Scientist: One isoleucine, on a strand of our target, meets both a helix and a strand of the 78-residue minibinder. The target is a type II toxin-antitoxin HicB family antitoxin from the Terrabacteria group.

Target sequence: MSNYRYTIILHPDQEEGGYTVTVPALPGCITQGDTMDEAIAMAKDAIRLHIESLIAEGQPVPQEDEPPQAITIDVAA

Starting binder: NIIKRQLNEIENMLDRDPVFFEKAEITEDRLVVLFLINGEPETLAFKIKPKLIDEWRRKSKEAESVQEILDLMKKVMQ

Modelled complex:
């Protein structure tokens, strides 16, 4: 079993609670869980299936050379 | 509600793009569904209502269209 390392981003859901998770290197991989731990578990399951699909289709599996950075900025409008 | 928005976006693509339901996996009350859209994977995961797990298993195998899978996903989502 190969190990892959991906950055995930947890988006709190203010209306329903819990988290939505996106994976910058895998844009089609989107998951949701009620707690941070559940959302991470969902993301791991989804990432595995996503990678298995890429391999089965003969497509390259994206790799993160460097983790993306997240910064918060203010913009006047 | 990003998952619901993504399901609606996939639904809107059905008339224009090749969309295939490839597989789904359930672990406890967690459902992961894989679509291929224009040959690219789209993977959605969310918590399913436990009482609807048996219905998902039966109806997803009986589904004859991606629309039926999308409707079922919306129904079983907790």
């Amino acid at each position: 079993m190969s190990n892959y390392r991906y950055t995930i981003i947890l988006h709190p859901d203010q209306e329903e609670g819990g988290y939505t998770v996106t994976v910058p290197a895998l844009p089609g991989c989107i998951t949701q869980g009620d707690t941070m731990d559940e959302a991470i578990a969902m993301a791991k399951d989804a990432i595995r299936l996503h990678i298995e699909s890429l391999i089965a289709e003969g497509q390259p599996v994206p790799q993160e050379d460097e983790p993306p950075q997240a910064i918060t900025i203010d913009v006047a409008a | 509600n990003i998952i619901k928005r993504q399901l609606n976006e996939i639904e809107n693509m059905l008339d224009r793009d090749p969309v295939f339901f490839e597989k789904a996996e359930i672990t406890e009350d967690r459902l992961v569904v894989l679509f291929l859209i224009n040959g690219e994977p789209e993977t959605l995961a969310f918590k399913i209502k436990p009482k609807l797990i048996d219905e998902w298993r039966r109806k997803s195998k009986e589904a004859e269209s991606v629309q039926e899978i999308l409707d079922l996903m919306k129904k079983v989502m907790q």

How do they fit together?

Colleague: That residue is target Ile30. The binder's third strand pairs with the target backbone at Gly28, Ile30 and Gln32, while its sheet covers the target helix carrying Met42, Leu49 and His50. These structures and all effects on binding are computed, so treat them as plausible estimates rather than measurements.

Scientist: Does the binder substitution I2V weaken or strengthen binding?

Colleague: It strengthens predicted binding, and the variant becomes the current lead. In the binder's first helix, Ile2 rests against target Thr20 and Ile30, while Val2 keeps only Thr20. Losing a contact doesn't explain the gain.

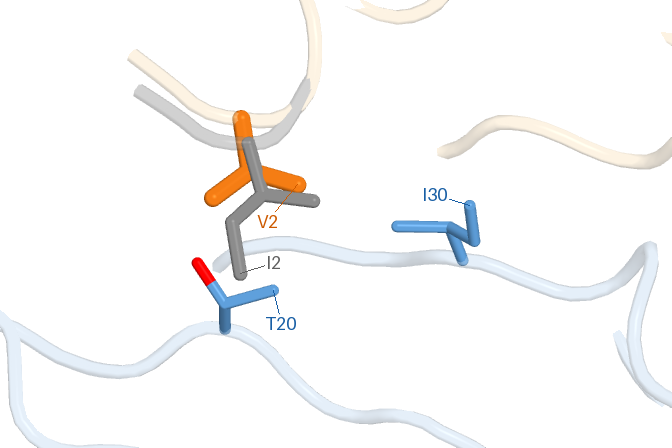
I2V beside target Thr20 and Ile30, with the old side chain gray, the new one orange and target residues blue. Throughout, dashed lines are the polar contacts of just the one model drawn; the discussion ignores those that don't recur across predictions.

Scientist: Should the A45L variant bind worse than the current lead?

Colleague: Yes, it's predicted to bind far worse. Binder Ala45, on the third strand, pairs with the backbone of target Ile30 and Gln32 and touches Thr31 and Met42. Leucine keeps all that and reaches target Ala46, but binder Val32 loses Ala46, and binder Lys47 stops packing against target Glu38. The extra bulk probably wedges the surfaces apart.

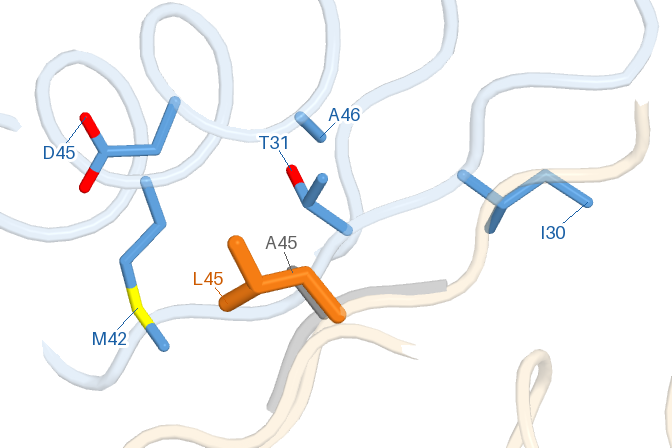
A45L with target Ile30, Thr31, Met42 and Ala46.

Scientist: Gain, loss or no change from E40I?

Colleague: No predicted change. Glu40, on the binder's third strand, only grazes target Gln59, and isoleucine does likewise.

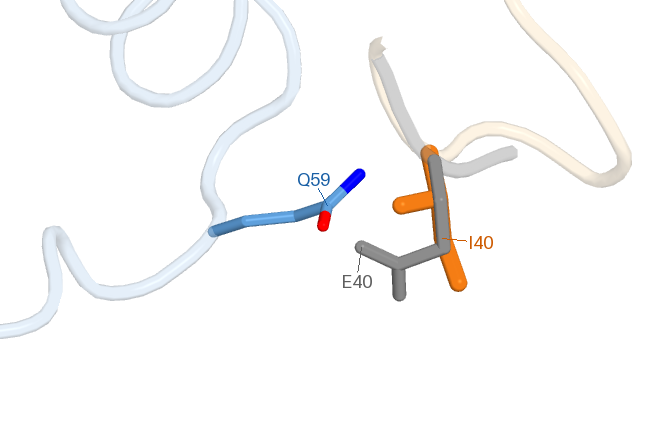
E40I beside target Gln59.

Scientist: Is binding lower or higher after E40Y?

Colleague: Neither; it's modelled as essentially the same. Unlike glutamate, tyrosine hydrogen-bonds to the backbone of target Pro27 and lies against His50 and Leu54. Binder Ala45 loses target Met42, which may offset those additions. Glu40 stays.

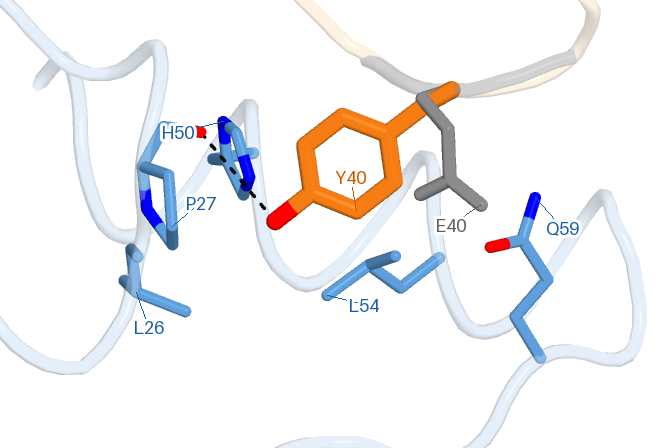
E40Y with target Pro27, His50, Leu54 and Gln59.

Scientist: Is the K23R variant a stronger binder?

Colleague: No, it's expected to bind about as well. Lys23, on the binder's first strand, leans on target Leu49, whereas arginine only brushes Leu49 and Glu52. Binder Asn1 gains a hydrogen bond to target Gln32, with no evident net benefit.

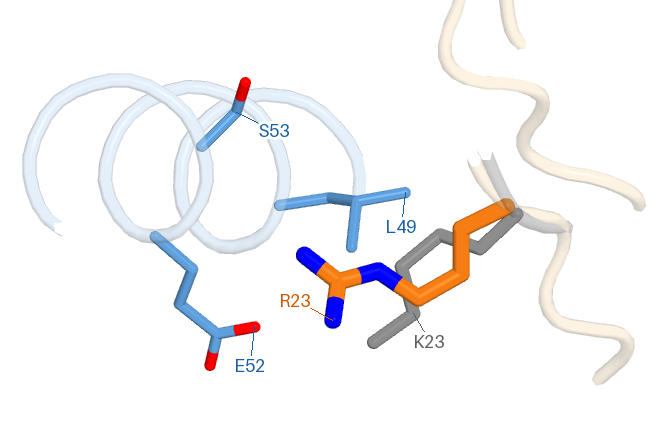
K23R near target Leu49, Glu52 and Ser53.

Scientist: Does I3V weaken or strengthen binding?

Colleague: It weakens it in the prediction. Ile3, in the binder's first helix, covers target Ile30, Thr31 and Gln32. Valine is one carbon smaller and no longer reaches Ile30, suggesting that this hydrophobic contact matters. Ile3 stays.

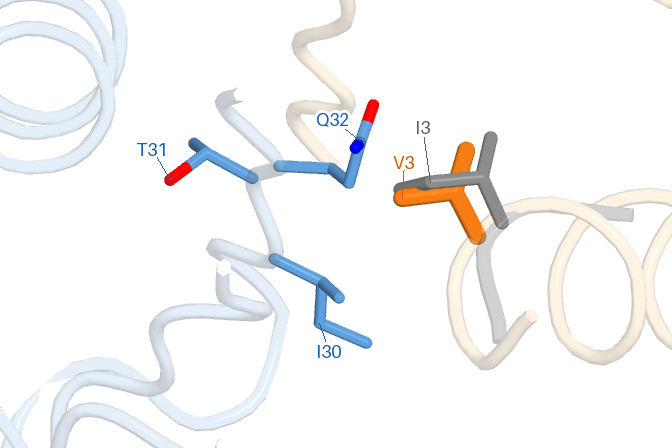
I3V against target Ile30, Thr31 and Gln32.

Scientist: For deciding what to keep, should E42R bind worse than the current lead?

Colleague: No, it's predicted to bind better, and joins I2V in the current lead. Glu42, on the binder's third strand, scarcely reaches target Gly28 and His50. Arginine settles against Gly28, although binder Lys47 loses its packing with target Glu38. Either the new contact or removal of the negative charge could be responsible.

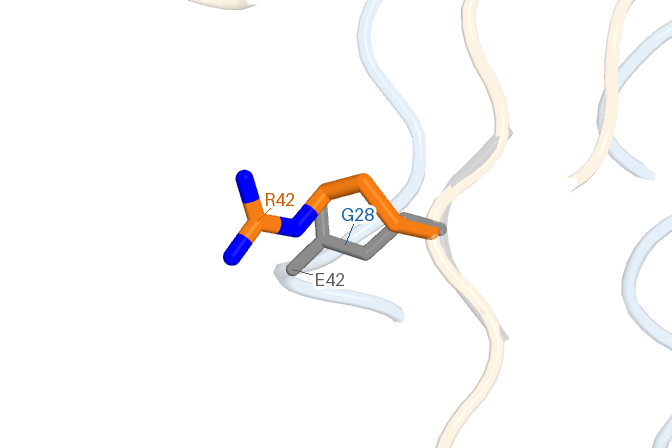
E42R beside target Gly28.

Scientist: Gain, loss or no change from P41N?

Colleague: No change in computed binding. Pro41, on the binder's third strand, nestles against target His50, Ser53 and Leu54, which asparagine only skims. Binder Leu36 loses target Glu57 and binder Gly39 its hydrogen bond to target Gln59, while binder Arg30 gains target Ala41. This end of the interface seems forgiving.

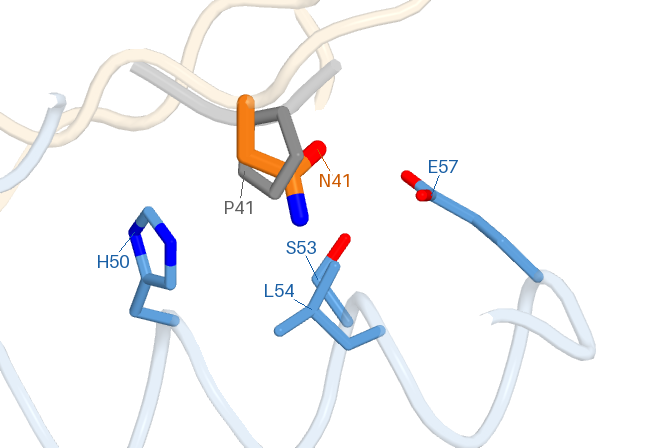
P41N with target His50, Ser53, Leu54 and Glu57.

Scientist: Is binding lower or higher after T43Y?

Colleague: Far lower, by prediction. Binder Thr43 pairs with the backbone of target Gly28 and Ile30, touches Cys29 and Ala46, and hydrogen-bonds to His50. Tyrosine keeps the His50 bond and reaches target Leu49, but loses Ala46 and the backbone bond to Ile30. Binder Leu34 also leaves target Leu49 and Ser53. The ring is probably too large to let the strands pair fully.

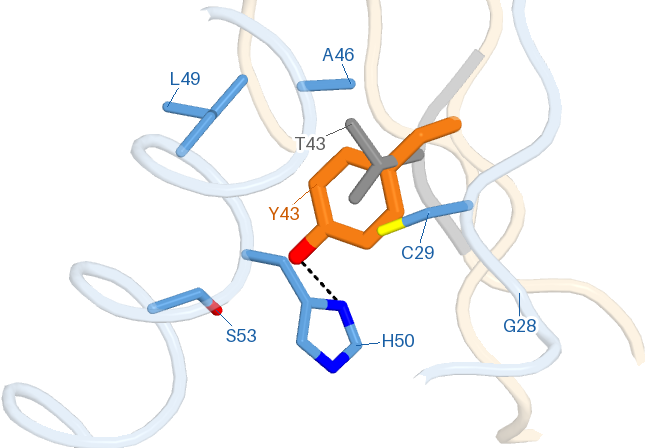
T43Y among target Gly28, Cys29, Ala46, Leu49 and His50.

Scientist: Is the E22Q variant a stronger binder?

Colleague: No, its predicted affinity is about the same. Glu22, on the binder's first strand, sits near the similarly negative target Glu57. Glutamine removes that charge and hardly contacts Glu57, while binder Leu34 loses target Leu49. Any repulsion there may be mild.

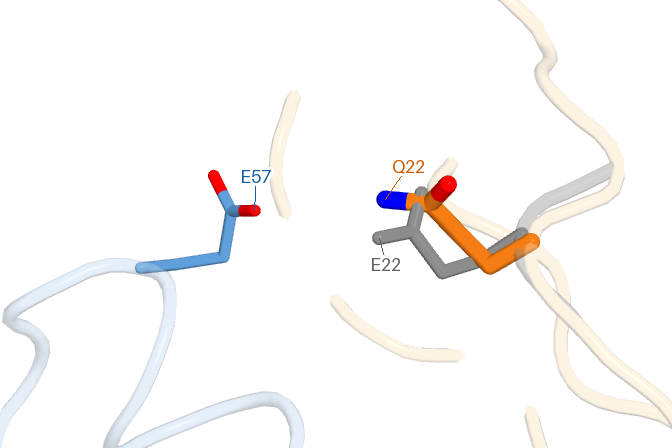
E22Q near target Glu57.

Scientist: Does A45G weaken or strengthen binding?

Colleague: It strengthens modelled binding and is carried into the current lead. Glycine gives up alanine's contacts with target Thr31 and Met42 but keeps the backbone bonds to Ile30 and Gln32, and binder Arg30 gains target Ala41. Given the leucine result, I infer that less bulk here lets the surfaces settle together.

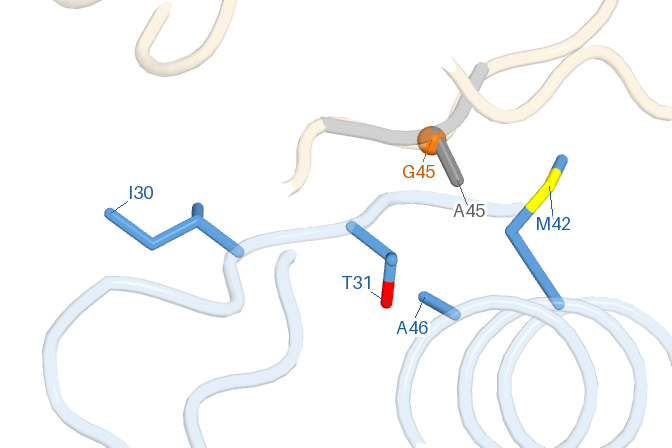
A45G with target Ile30, Thr31, Met42 and Ala46.

Scientist: Should the L34D variant bind worse than this current lead?

Colleague: No, it's expected to bind about the same. Leu34, on the binder's second strand, touches target Leu49 and Ser53. Aspartate keeps Leu49 and hydrogen-bonds to Ser53, perhaps compensating for placing a charge beside a hydrophobic residue. Binder Thr43 loses target Cys29. Leucine stays.

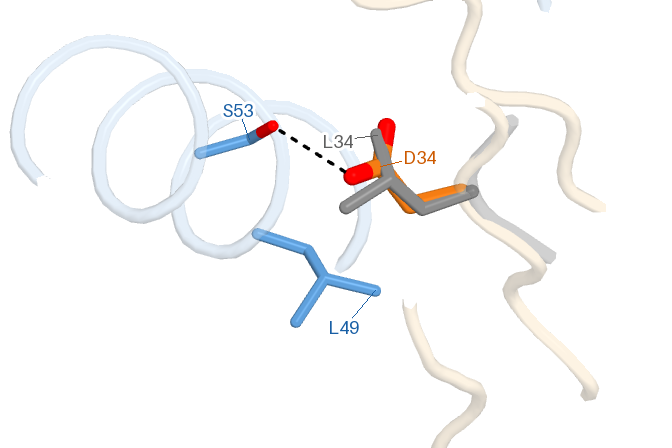
L34D beside target Leu49 and Ser53.

Scientist: Gain, loss or no change from P41W?

Colleague: No change is predicted. Tryptophan keeps proline's contacts with target Ser53 and Leu54, trades His50 for Glu57, and hydrogen-bonds to Gln59. Binder Leu34, Leu36 and Gly39 lose target Ser53, Glu57 and Gln59 respectively, so the ring seems merely to take over its neighbours' contacts.

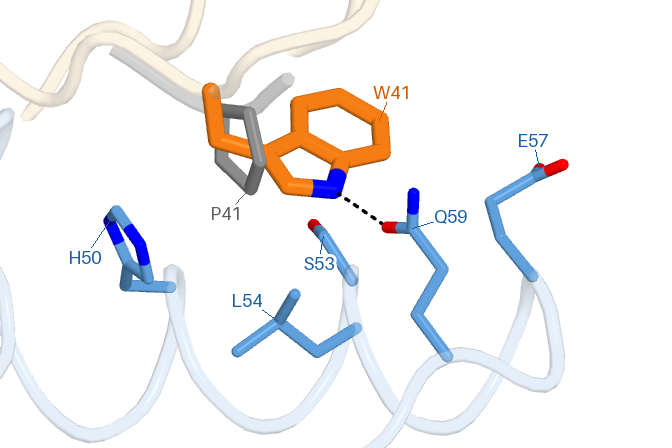
P41W with target His50, Ser53, Leu54, Glu57 and Gln59.

Scientist: Is binding lower or higher after E25Q?

Colleague: Neither; computed binding holds steady. Glu25, on the binder's first strand, forms a salt bridge with target Arg48 but also lies near target Glu52. Glutamine retains the packing against target Leu49 and drops both attraction and repulsion, which may cancel.

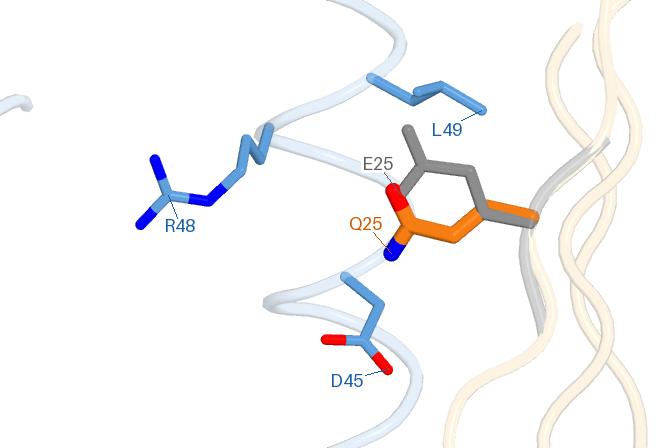
E25Q near target Asp45, Arg48 and Leu49.

Scientist: Is the N1H variant a stronger binder?

Colleague: No, it's predicted to bind about as well. Asn1, at the binder's tip, hydrogen-bonds to target Glu16, and histidine rests against that residue instead, apparently an even exchange.

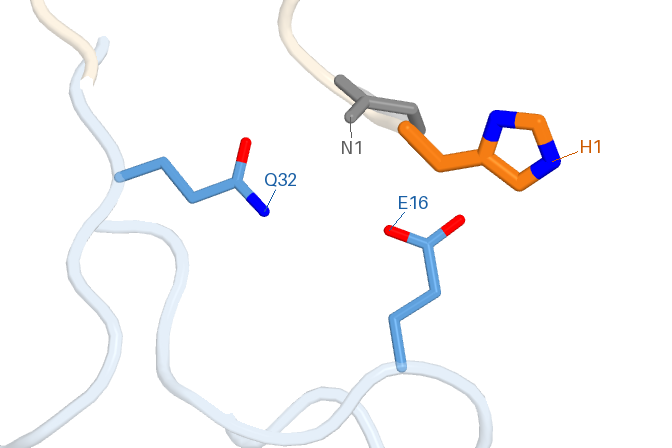
N1H with target Glu16 and Gln32.

Scientist: Does T43V weaken or strengthen binding?

Colleague: Neither; the prediction is steady. Valine loses threonine's hydrogen bond to target His50 and its Cys29 contact, but preserves the backbone pairing and the packing against target Ala46 and His50. Considering tyrosine too, compact shape seems more important here than a hydroxyl. Thr43 stays.

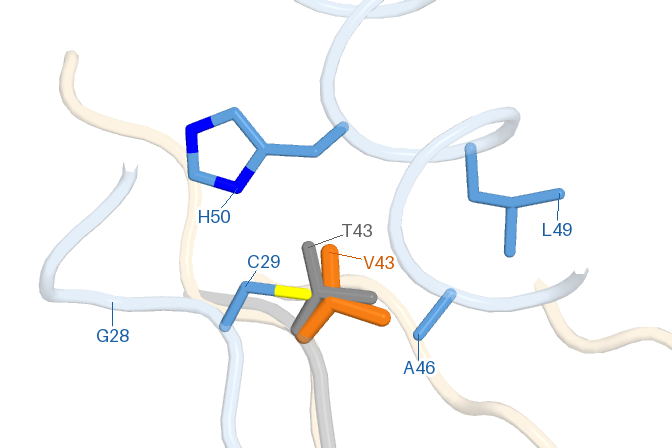
T43V among target Gly28, Cys29, Ala46 and His50.

Scientist: Should R42T bind worse than the current lead?

Colleague: No, it's modelled as about the same, so Arg42 stays. Threonine gives up arginine's packing and only grazes target Gly28 and His50, much as glutamate does. That suggests the E42R gain comes mainly from removing glutamate.

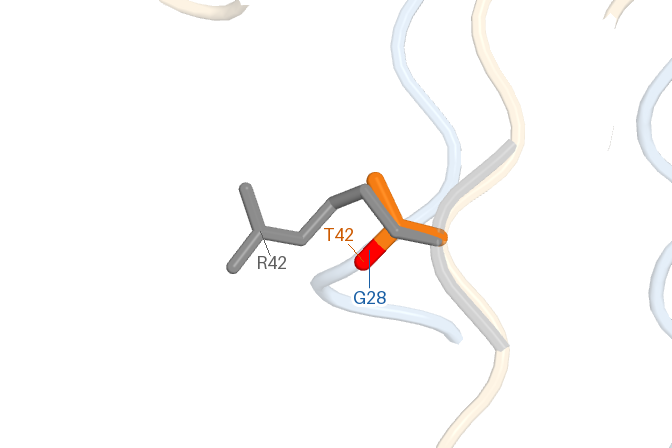
R42T beside target Gly28.

Scientist: Which design comes out best overall?

Colleague: The I2V/E42R/A45G variant, which is predicted to bind far better than the start and has a confidently modelled interface.

Its sequence: NVIKRQLNEIENMLDRDPVFFEKAEITEDRLVVLFLINGEPRTLGFKIKPKLIDEWRRKSKEAESVQEILDLMKKVMQ

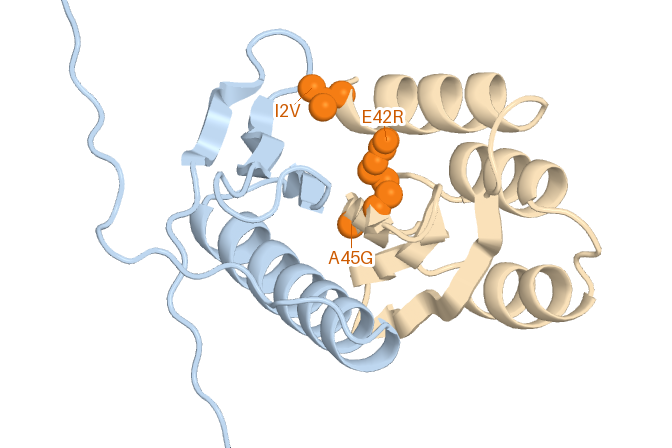
The whole final complex, with the target pale blue, the binder pale orange and the I2V/E42R/A45G substitutions as orange spheres.

Scientist: So what does this target want from a binder?

Colleague: The predictions favor a strand paired closely with target Gly28, Ile30 and Gln32. That means glycine at binder position 45 and compact threonine or valine at 43; avoid bulk such as leucine at 45 or tyrosine at 43. At binder position 42, they favor arginine or threonine over glutamate. In the binder's helix, they prefer valine at 2, but isoleucine at 3, where it reaches target Ile30.

The best design also has salt bridges from binder Arg30 to target Asp45 and from binder Lys47 to target Asp34 and Glu38, though no variant tests them. Binder positions 1, 22, 23, 25, 34, 40 and 41 tolerate the substitutions tried, and new contacts there bring no predicted gain.